The surface this antibody Fv covers is a loop and its flanking helices, where leucines and a phenylalanine lie among histidines, an aspartate and exposed backbone. It belongs to an antitoxin Xre-like helix-turn-helix domain-containing protein from Gammaproteobacteria.

Target sequence: MQALAQLDPKTVLSKALLNAGKDLGLTQAEVGAVIGRNRTRLRDGIDPASKEGELALLLIRLHRSLFALTGGQGPDMKHFMATPNHLSLGVPKEQIGSVQGLVKMVNLLDGLRGKI

Starting design: VH: QVQLVQSGAEVKKPGASVKVSCKASGYTFAQYSINWMRQAPGQGLEWMGWIVSLNGNTKYADKFQGRVTFTLDTSISTAYMELSRLRSDDTAVYYCARQSNIPLMLIDYWGQGTLVTVSS VL: DVVMTQSPLSLPVTLGQPASISCRSSQSLVDSSGNTYLHWYLQKPGQSPQLLIYKVSNRASGVPDRFSGSGSGTDFTLKISRVEAEDVGVYYCMQNTVISATFGQGTKLEIK

Here is the predicted structure of the unmutated complex.
């Protein structure tokens, strides 16, 4: 007999973050730099109400917006993140390494989708 | 349906400036960029640059840097190209075209073209 | 800058016969993710250019299946399996990057 698995919000956020990073073509070091956490702790659960959690939710939001804009095409998402583009005037995966860059990128992608 | 409607033909003297308009309809203007190309009589297509409708970022081809300016009026979904210090070899049909920003930056719909004739 | 070279520059074809147009780039157009941003445009007489093929082989909306694109790296081909009268015009290959867009010289397809 197995106990029912409990859904831990911190573990759910951690897994969602790692999945978003993978789809975007980010290394775990790059994902860690985005949220301000060492790569070895990315699986340790992330409190959604913490500053790390807020940054994680922003990266997940970035992933969802880019997913919608590319029709879910993995190579297109990775290309966008890794290549200079005229929308942001730089390389997105480098730009999201700062809080200001992450917020700007989320706002740009949401603007392209007509959100906000 | 997507449309790009350009301003009418212009005749200019050398040394003057020309401003061509490109009014977009049938899509969300802010979601795309506008590219500008030209085609001299009997010749191929030449890229002049782009402007991002969302934020006004521009890129000008090196050949035109310093002579061309792209602007927007987002309230009427219109892009403008101004070319200054005109020469006779600027005689061409000028095109605007829509470009997606993600993922391909694909140029898909073109305006009808604007003939600019530069003669003394 | 990337230089795009088309051949032939003039292509007279008998109606109903196949046609083939070559495009060569001065450098590889394949990115690190395996995407190739090579496109084909048709400019019919008196008209503005229209998108025909994007990303080497994908037909744009409304383009008949007698048009096909192929190639990789630096060498690309546009084929028309059976030329029709409406196919007359100038065909351009084009690459685009964040930095610039570059067109080939054009191939004028005519019915002989």
């Amino acid at each position: 007999m197995q106990a029912l698995a409990q859904l831990d919000p911190k573990t759910v956020l951690s897994k969602a973050l790692l999945n978003a990073g993978k789809d975007l073509g980010l290394t775990q070091a790059e994902v860690g730099a985005v949220i301000g956490r060492n790569r070895t702790r990315l699986r340790d659960g992330i409190d959604p109400a913490s500053k790390e959690g807020e940054l994680a939710l922003l990266l997940i939001r970035l992933h969802r917006s880019l997913f919608a804009l590319t029709g879910g095409q993995g190579p297109d998402m990775k290309h966008f993140m890794a290549t200079p583009n005229h929308l942001s005037l730089g390389v997105p995966k480098e730009q999201i390494g700062s809080v200001q860059g992450l917020v700007k990128m989320v706002n740009l992608l949401d603007g392209l989708r007509g959100k906000i | 349906q997507v449309q790009l409607v350009q301003s009418g033909a212009e005749v200019k003297k050398p040394g003057a400036s020309v401003k061509v308009s490109c009014k977009a309809s049938g899509y969300t203007f802010a979601q795309y960029s506008i590219n500008w190309m030209r085609q001299a009589p009997g010749q191929g297509l030449e890229w002049m640059g782009w402007i991002v409708s969302l934020n006004g970022n521009t890129k000008y081809a090196d050949k035109f840097q310093g002579r061309v300016t792209f602007t927007l009026d987002t309230s009427i979904s219109t892009a403008y190209m101004e070319l200054s210090r005109l020469r006779s070899d600027d005689t061409a049909v000028y095109y605007c075209a829509r470009q997606s920003n993600i993922p391909l930056m694909l140029i898909d719909y073109w305006g009808q073209g604007t003939l600019v004739t530069v003669s003394s | 800058d990337v230089v795009m070279t088309q051949s032939p520059l003039s292509l007279p074809v008998t109606l109903g016969q196949p046609a083939s147009i070559s495009c060569r780039s001065s450098q590889s157009l394949v990115d690190s993710s395996g995407n190739t941003y090579l496109h084909w445009y048709l400019q019919k007489p008196g008209q503005s250019p229209q998108l025909l093929i994007y990303k080497v082989s994908n037909r744009a909306s409304g383009v008949p299946d007698r048009f096909s694109g192929s190639g990789s790296g630096t060498d690309f081909t546009l084929k028309i399996s059976r030329v029709e009268a409406e196919d007359v015009g100038v065909y351009y290959c084009m690459q685009n990057t964040v930095i610039s867009a570059t067109f080939g010289q054009g191939t004028k397809l005519e019915i002989k």

Numbering runs sequentially along each chain, not by an antibody scheme. Binder residues carry VH or VL, and residues without a chain label are the target's. At the start, CDR-H2 meets the target loop at His86, Leu87 and Leu89, CDR-H3 reaches the helical residues Leu69, Phe80 and Leu112, and CDR-L1 lies against His79.

Nothing here is measured in a lab: structures and outcomes alike are computed. Each trial edits the running best and is compared with it.

What happens with VL K55H, which puts a shorter, mostly neutral side chain in CDR-L2?

Result: Predicted affinity falls, and the starting design stays. VL Lys55 only grazes Asp76, and the variant cannot be placed reliably on the target. A longer-range attraction between lysine and aspartate may be lost, though the contacts cannot establish that.

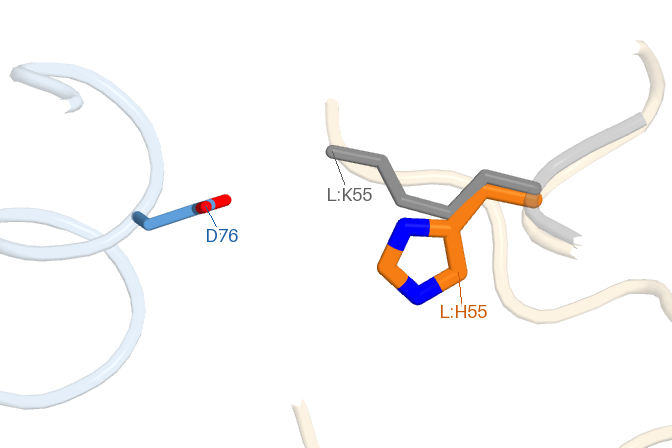
VL K55H near Asp76, overlaid on the earlier pose, with the old side chain gray, the new one orange and target residues blue. In every panel, a dashed line is a polar contact in that particular model; the text counts only contacts that most of the models share.

What does VL Y37L do, exchanging an aromatic ring for a branched side chain in CDR-L1?

Result: The edit is predicted to strengthen binding and joins the running best. VL Tyr37 rests against His79, whereas leucine hardly reaches it. Instead, VL Asn35 now packs and hydrogen-bonds with His79, and VL Ser32 bonds to the backbone of Ala82. Removing the ring plausibly lets these neighbors settle closer.

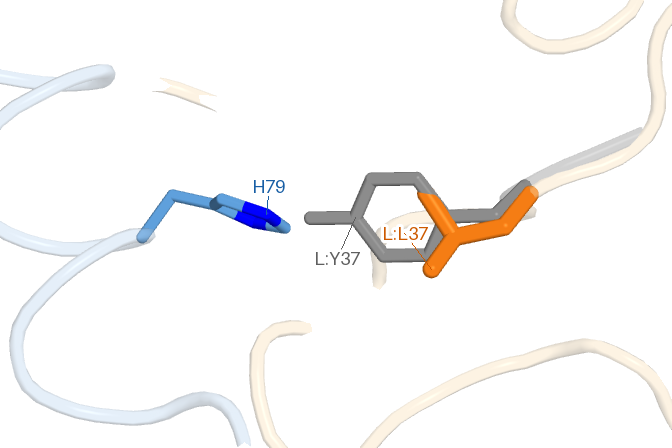
VL Y37L beside His79, with the old binder overlaid on the new pose.

How does CDR-H3 take a proline, through VH L104P?

Result: Predicted affinity is about unchanged, and the edit is not kept. VH Leu104 only brushes His79, and proline has no lasting contact. VH Pro103 gains packing with His79 and Phe80, while VH Ile102 leaves Leu66, VH Met105 leaves His86, and VL Asn35 loses its bond to His79. The gains and losses seem to cancel.

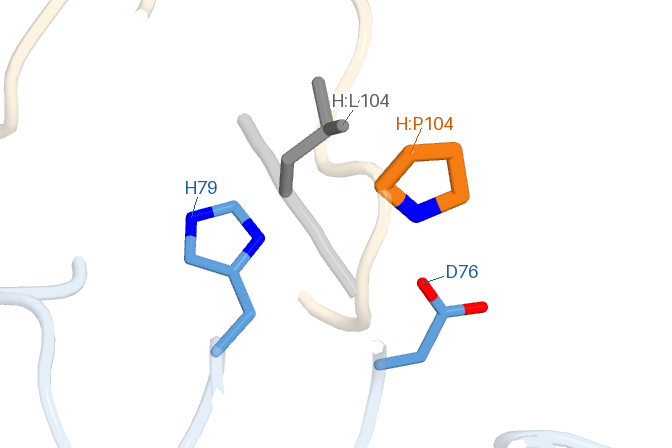
VH L104P with Asp76 and His79.

What if VH L54K in CDR-H2 comes together with VL D31P, S32T and S33R in CDR-L1?

Result: The predicted effect is strongly negative, so all four are dropped. In the running best, VH Leu54 lies against Leu112, VL Asp31 against Thr83, and VL Ser32 bonds to the Ala82 backbone. The variant has no trustworthy pose for comparison. A charge beside a leucine or a proline reshaping the loop could each be costly, but no single edit can be blamed.

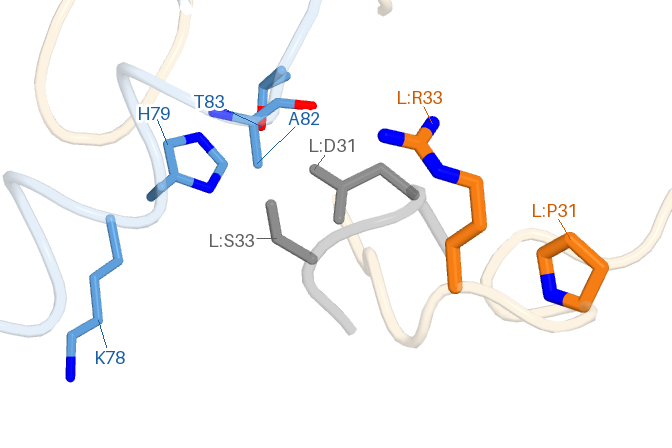
VL S33R and D31P overlaid on the earlier pose, near Lys78, His79, Ala82 and Thr83.

What about VL D31N, which keeps this CDR-L1 residue's shape and removes its charge?

Result: This is predicted to weaken binding, and aspartate stays. VL Asp31 packs against Thr83, which asparagine only skims. A new contact between VH Trp50 and Leu89 does not compensate. The carboxylate may help hold CDR-L1 in position against the target.

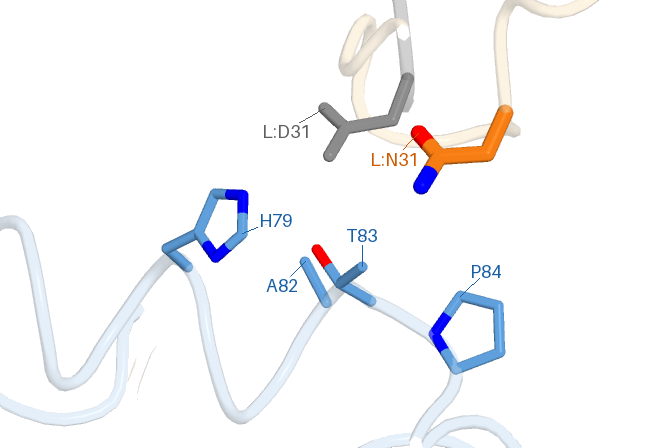
VL D31N with His79, Ala82, Thr83 and Pro84.

And what does the opposite exchange do in CDR-H2, as VH N57D?

Result: Predicted affinity falls steeply, and the edit is discarded. VH Asn57 hydrogen-bonds to the backbone of His86 and Leu87 and rests on Leu89, while the variant yields no dependable pose. An amide can donate hydrogen bonds to backbone carbonyls and a carboxylate cannot, which probably explains why so similar a shape fares so differently.

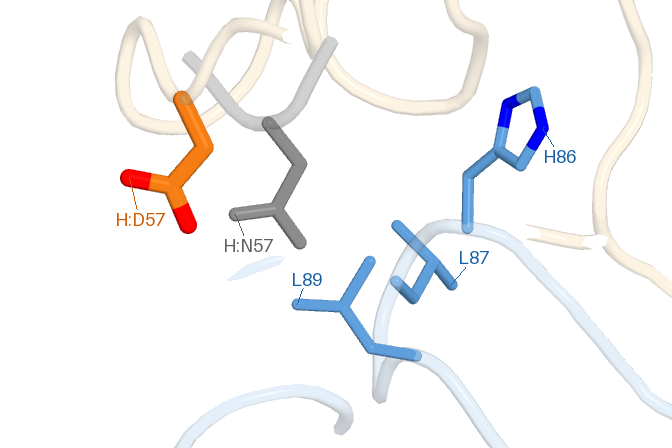
VH N57D with His86, Leu87 and Leu89.

What does VL S33R do on its own in CDR-L1?

Result: The predicted effect is large and negative, so serine remains. VL Ser33 lightly touches His79, Ala82 and Thr83. Arginine packs against Ala82 and forms a salt bridge with Glu94, but also approaches the positive Lys93. Repulsion or added bulk may outweigh the bridge, so a new charge should be judged against all its neighbors.

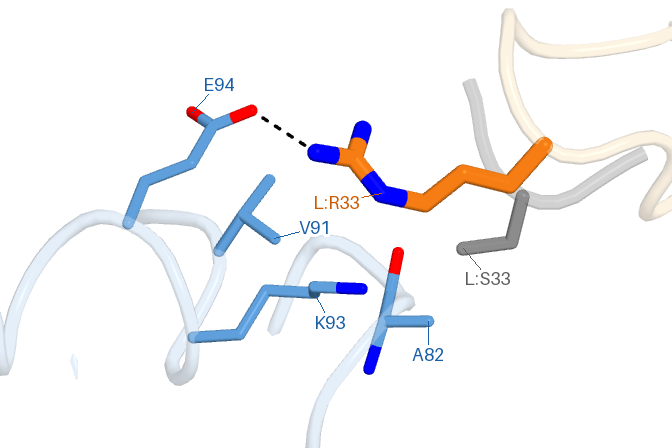
VL S33R with Ala82, Val91, Lys93 and Glu94, the old binder overlaid on the new pose.

How does VH I102L in CDR-H3 fare alongside VL D31Y, S33P and N35S in CDR-L1?

Result: Predicted affinity falls, and the running best stands. VH Leu102 keeps Leu69, Phe80 and Leu112 but lacks isoleucine's contacts with Leu66 and Leu87. VL Tyr31 spreads over Ala82, Thr83, Pro84 and Val91, VL Pro33 makes no stable contact, and VL Ser35 bonds to Thr83 in place of His79. Two VH contacts with His86 and the bond from VL Ser32 to Ala82 also go. The scattered losses appear to outweigh the tyrosine's wider coverage.

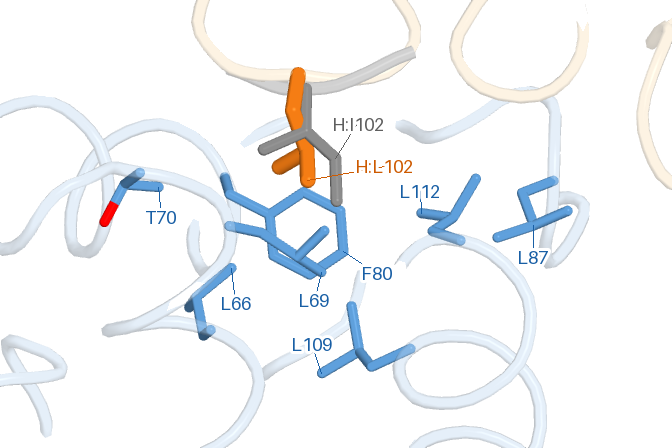
VH I102L among Leu66, Leu69, Phe80, Leu87 and Leu112.

What follows from VH Q31R in CDR-H1, VH N101L and P103R in CDR-H3, and VL I99L in CDR-L3?

Result: Predicted affinity rises, and all four are carried forward. VH Arg31 keeps the bond to the Leu112 backbone and adds packing with Leu69. VH Leu101 gives up asparagine's contacts with His86 but retains Leu87 and its backbone bond to Asn85. Where VH Pro103 simply rests on Asp76, arginine adds a salt bridge to it and a bond to the Thr70 backbone.

VL Leu99 lies across Pro84, Asn85, His86 and Leu89, where isoleucine has no consistent contact. Elsewhere some contacts go, including those of VH Ile102 with Leu66 and Phe80. The charge pair and the fuller cover of the loop are both plausible contributors, but neither is isolated.

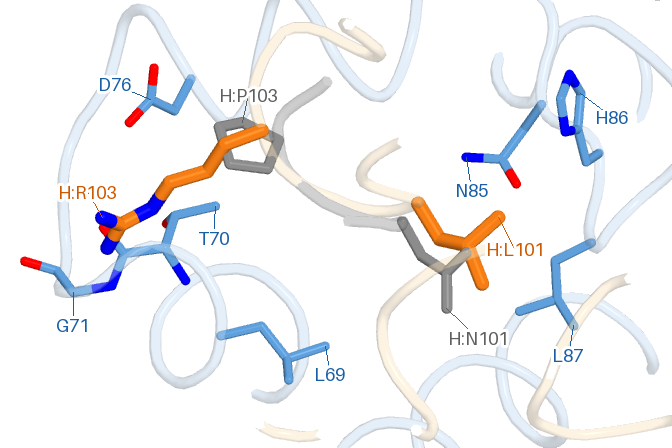
VH N101L and P103R with Thr70, Asp76, Asn85, His86 and Leu87.

What happens when VH M105F puts a ring in place of a flexible side chain in CDR-H3?

Result: The predicted effect is positive, giving a new running best. Phenylalanine keeps methionine's packing with His79, Phe80 and Thr83 and extends to Asn85, while VH Leu104 gains contact with His79. A flat, rigid ring likely suits this partly aromatic patch.

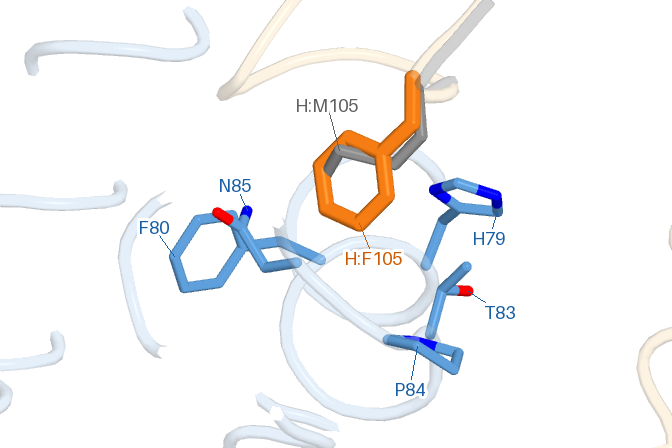
VH M105F with His79, Phe80, Thr83 and Asn85.

What does VH W50Q do, replacing an indole with an amide in CDR-H2?

Result: It is predicted to weaken binding, and tryptophan is retained. Both residues pack and hydrogen-bond with His86, so the direct contacts do not explain the difference. Nearby, VL Leu99 gains a backbone bond to His86, but VH Ser33 loses its bond to His86 and VH Leu101 its bond to Asn85. The large indole may brace this network.

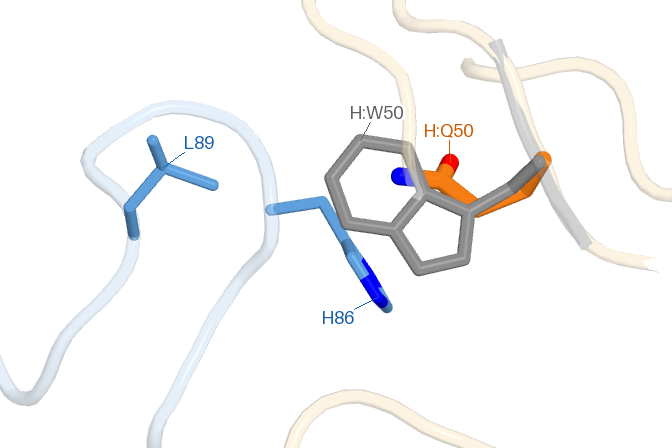
VH W50Q with His86 and Leu89.

How does a small polar residue fare in CDR-L2, with VL K55S?

Result: Predicted affinity falls, so lysine stays. VL Lys55 now just grazes His79, and serine holds no contact. VH Gln99 gains a bond to His86 and VL Leu37 packs against His79, but VH Ser33 and VH Leu101 lose the same bonds as in the previous trial. Since histidine also does worse here, lysine's charge or length may matter indirectly.

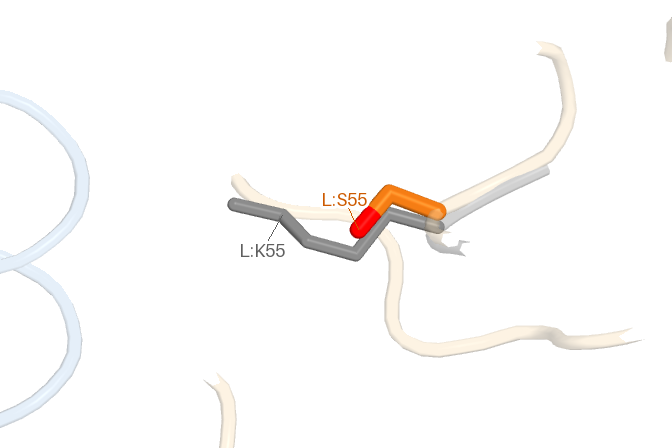
VL K55S, with the old binder overlaid on the new pose and no target residue near enough to draw.

What is the combined effect of VH S33T in CDR-H1 and VH L101F, L104P and F105Y in CDR-H3?

Result: The set is predicted to weaken binding greatly and is left behind. VH Thr33 still bonds to His86, and VH Pro104 touches Thr83 as well as His79. VH Phe101 reaches Leu112 but loses the backbone bond to Asn85. VH Tyr105 keeps only His79, letting go of Phe80, Thr83 and Asn85. Its hydroxyl may fit poorly there, although the other edits could also be shifting the loop.

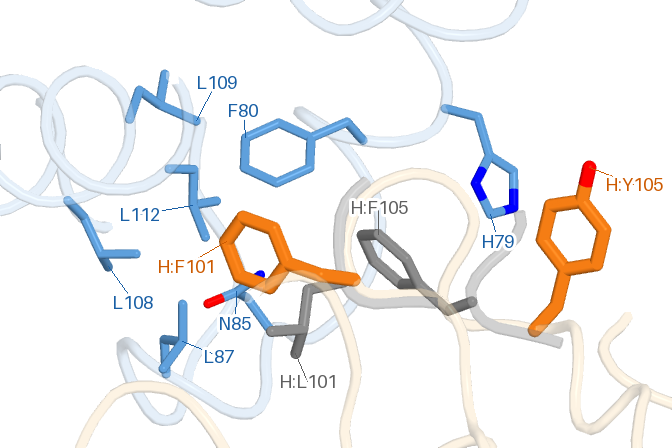
VH L101F and F105Y with His79, Phe80, Asn85, Leu87 and Leu112.

What comes of shortening a CDR-H2 side chain with VH V52A?

Result: Predicted affinity rises, and alanine enters the running best. VH Val52 packs against His86 and Leu87, which alanine scarcely reaches. VH Leu104 also loses His79, and VH Phe105 loses Asn85. These contacts do not explain the gain; perhaps the smaller residue eases crowding against the target loop.

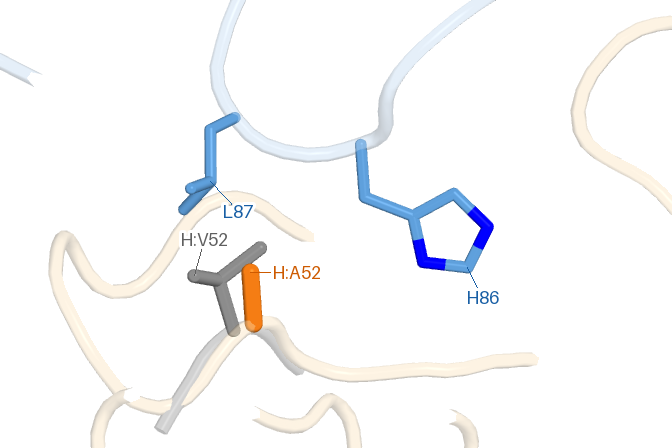
VH V52A with His86 and Leu87.

What does an aromatic residue do a little further along CDR-H2, with VH N55F?

Result: Predicted affinity falls sharply, and asparagine is kept. VH Asn55 both packs against Leu87 and bonds to its backbone. Phenylalanine keeps the packing and adds Leu108, but its ring cannot make that bond, and VH Arg31 loses its packing with Leu112. Extra hydrophobic contact seems a poor substitute for a bond that positions the loop.

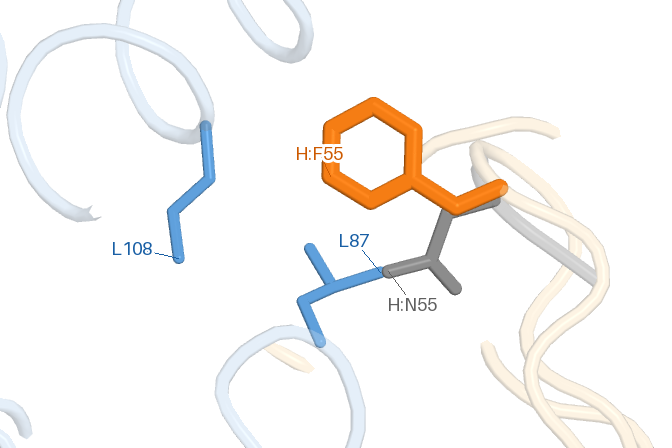
VH N55F with Leu87 and Leu108.

How does the design respond to VH S33T, W50Q and F105S, one in each heavy-chain CDR, plus VL N35L in CDR-L1?

Result: The predicted effect is strongly negative, and none is adopted. In the running best, VH Ser33 and VH Trp50 bond to His86, while VH Phe105 and VL Asn35 lie against His79. The variant's placement is too uncertain to read contacts from. Disturbing the partners of both histidines may be too much, though only VH W50Q has been tested alone.

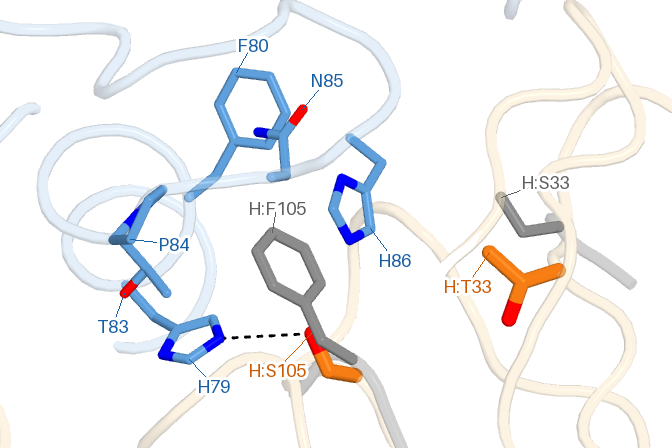
VH F105S and S33T with His79, Phe80, Thr83, Asn85 and His86.

What happens with VH A30Y and R31L in CDR-H1, VH N57Y in CDR-H2 and VH F105N in CDR-H3?

Result: These edits are predicted to weaken binding markedly, leaving the running best in place. VH Tyr30 reaches well beyond alanine, packing with Leu112, Lys115 and Ile116 and bonding to the backbone of the latter two. However, VH Leu31 loses arginine's bond to the Leu112 backbone, VH Tyr57 loses the bonds to the His86 and Leu87 backbone, and VH Asn105 keeps only Thr83. New contacts at the edge apparently cannot repay losses at the center.

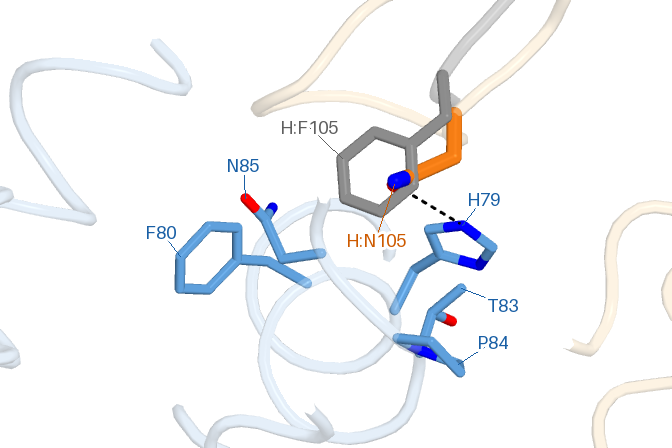
VH F105N with His79, Phe80, Thr83, Pro84 and Asn85.

The overall best design carries VH Q31R, V52A, N101L, P103R and M105F with VL Y37L and I99L. Its predicted affinity is far above that of the start, and its interface is modelled with confidence.

Final design: VH: QVQLVQSGAEVKKPGASVKVSCKASGYTFARYSINWMRQAPGQGLEWMGWIASLNGNTKYADKFQGRVTFTLDTSISTAYMELSRLRSDDTAVYYCARQSLIRLFLIDYWGQGTLVTVSS VL: DVVMTQSPLSLPVTLGQPASISCRSSQSLVDSSGNTLLHWYLQKPGQSPQLLIYKVSNRASGVPDRFSGSGSGTDFTLKISRVEAEDVGVYYCMQNTVLSATFGQGTKLEIK

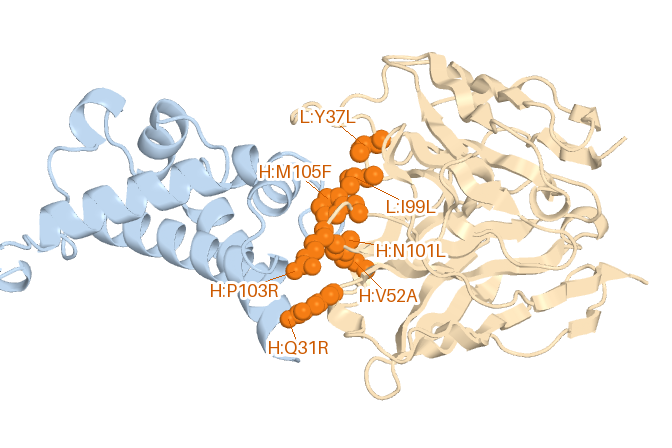
The final complex, with the target pale blue, the binder pale orange and side chains that differ from the start as orange spheres.

So what does this target want from a binder? Along its loop, the predictions favor well-placed hydrogen bonds: amides at VH Asn55 and VH Asn57 for the exposed backbone, and VH Ser33 and the bulky VH Trp50 for His86. Around them they favor moderate hydrophobic side chains at VH Leu54, VH Leu101 and VL Leu99, with a small one at VH Ala52.

On the helices, the favored design sets VH Phe105 against His79 and Phe80, VH Ile102 against Leu69, VH Arg103 opposite Asp76 and VH Arg31 on the Leu112 backbone, though both arginines arrive as part of a group. In the light chain, the predictions prefer VL Leu37 to tyrosine and retain the charged VL Asp31 and VL Lys55.

They disfavor trading the backbone-binding amides for an acid or a ring, placing arginine near Lys93, and the combinations that make VH position 105 more polar. Added contact is a poor guide by itself: predicted affinity can rise when a side chain shrinks, and fall when a larger one gains packing at the cost of a hydrogen bond.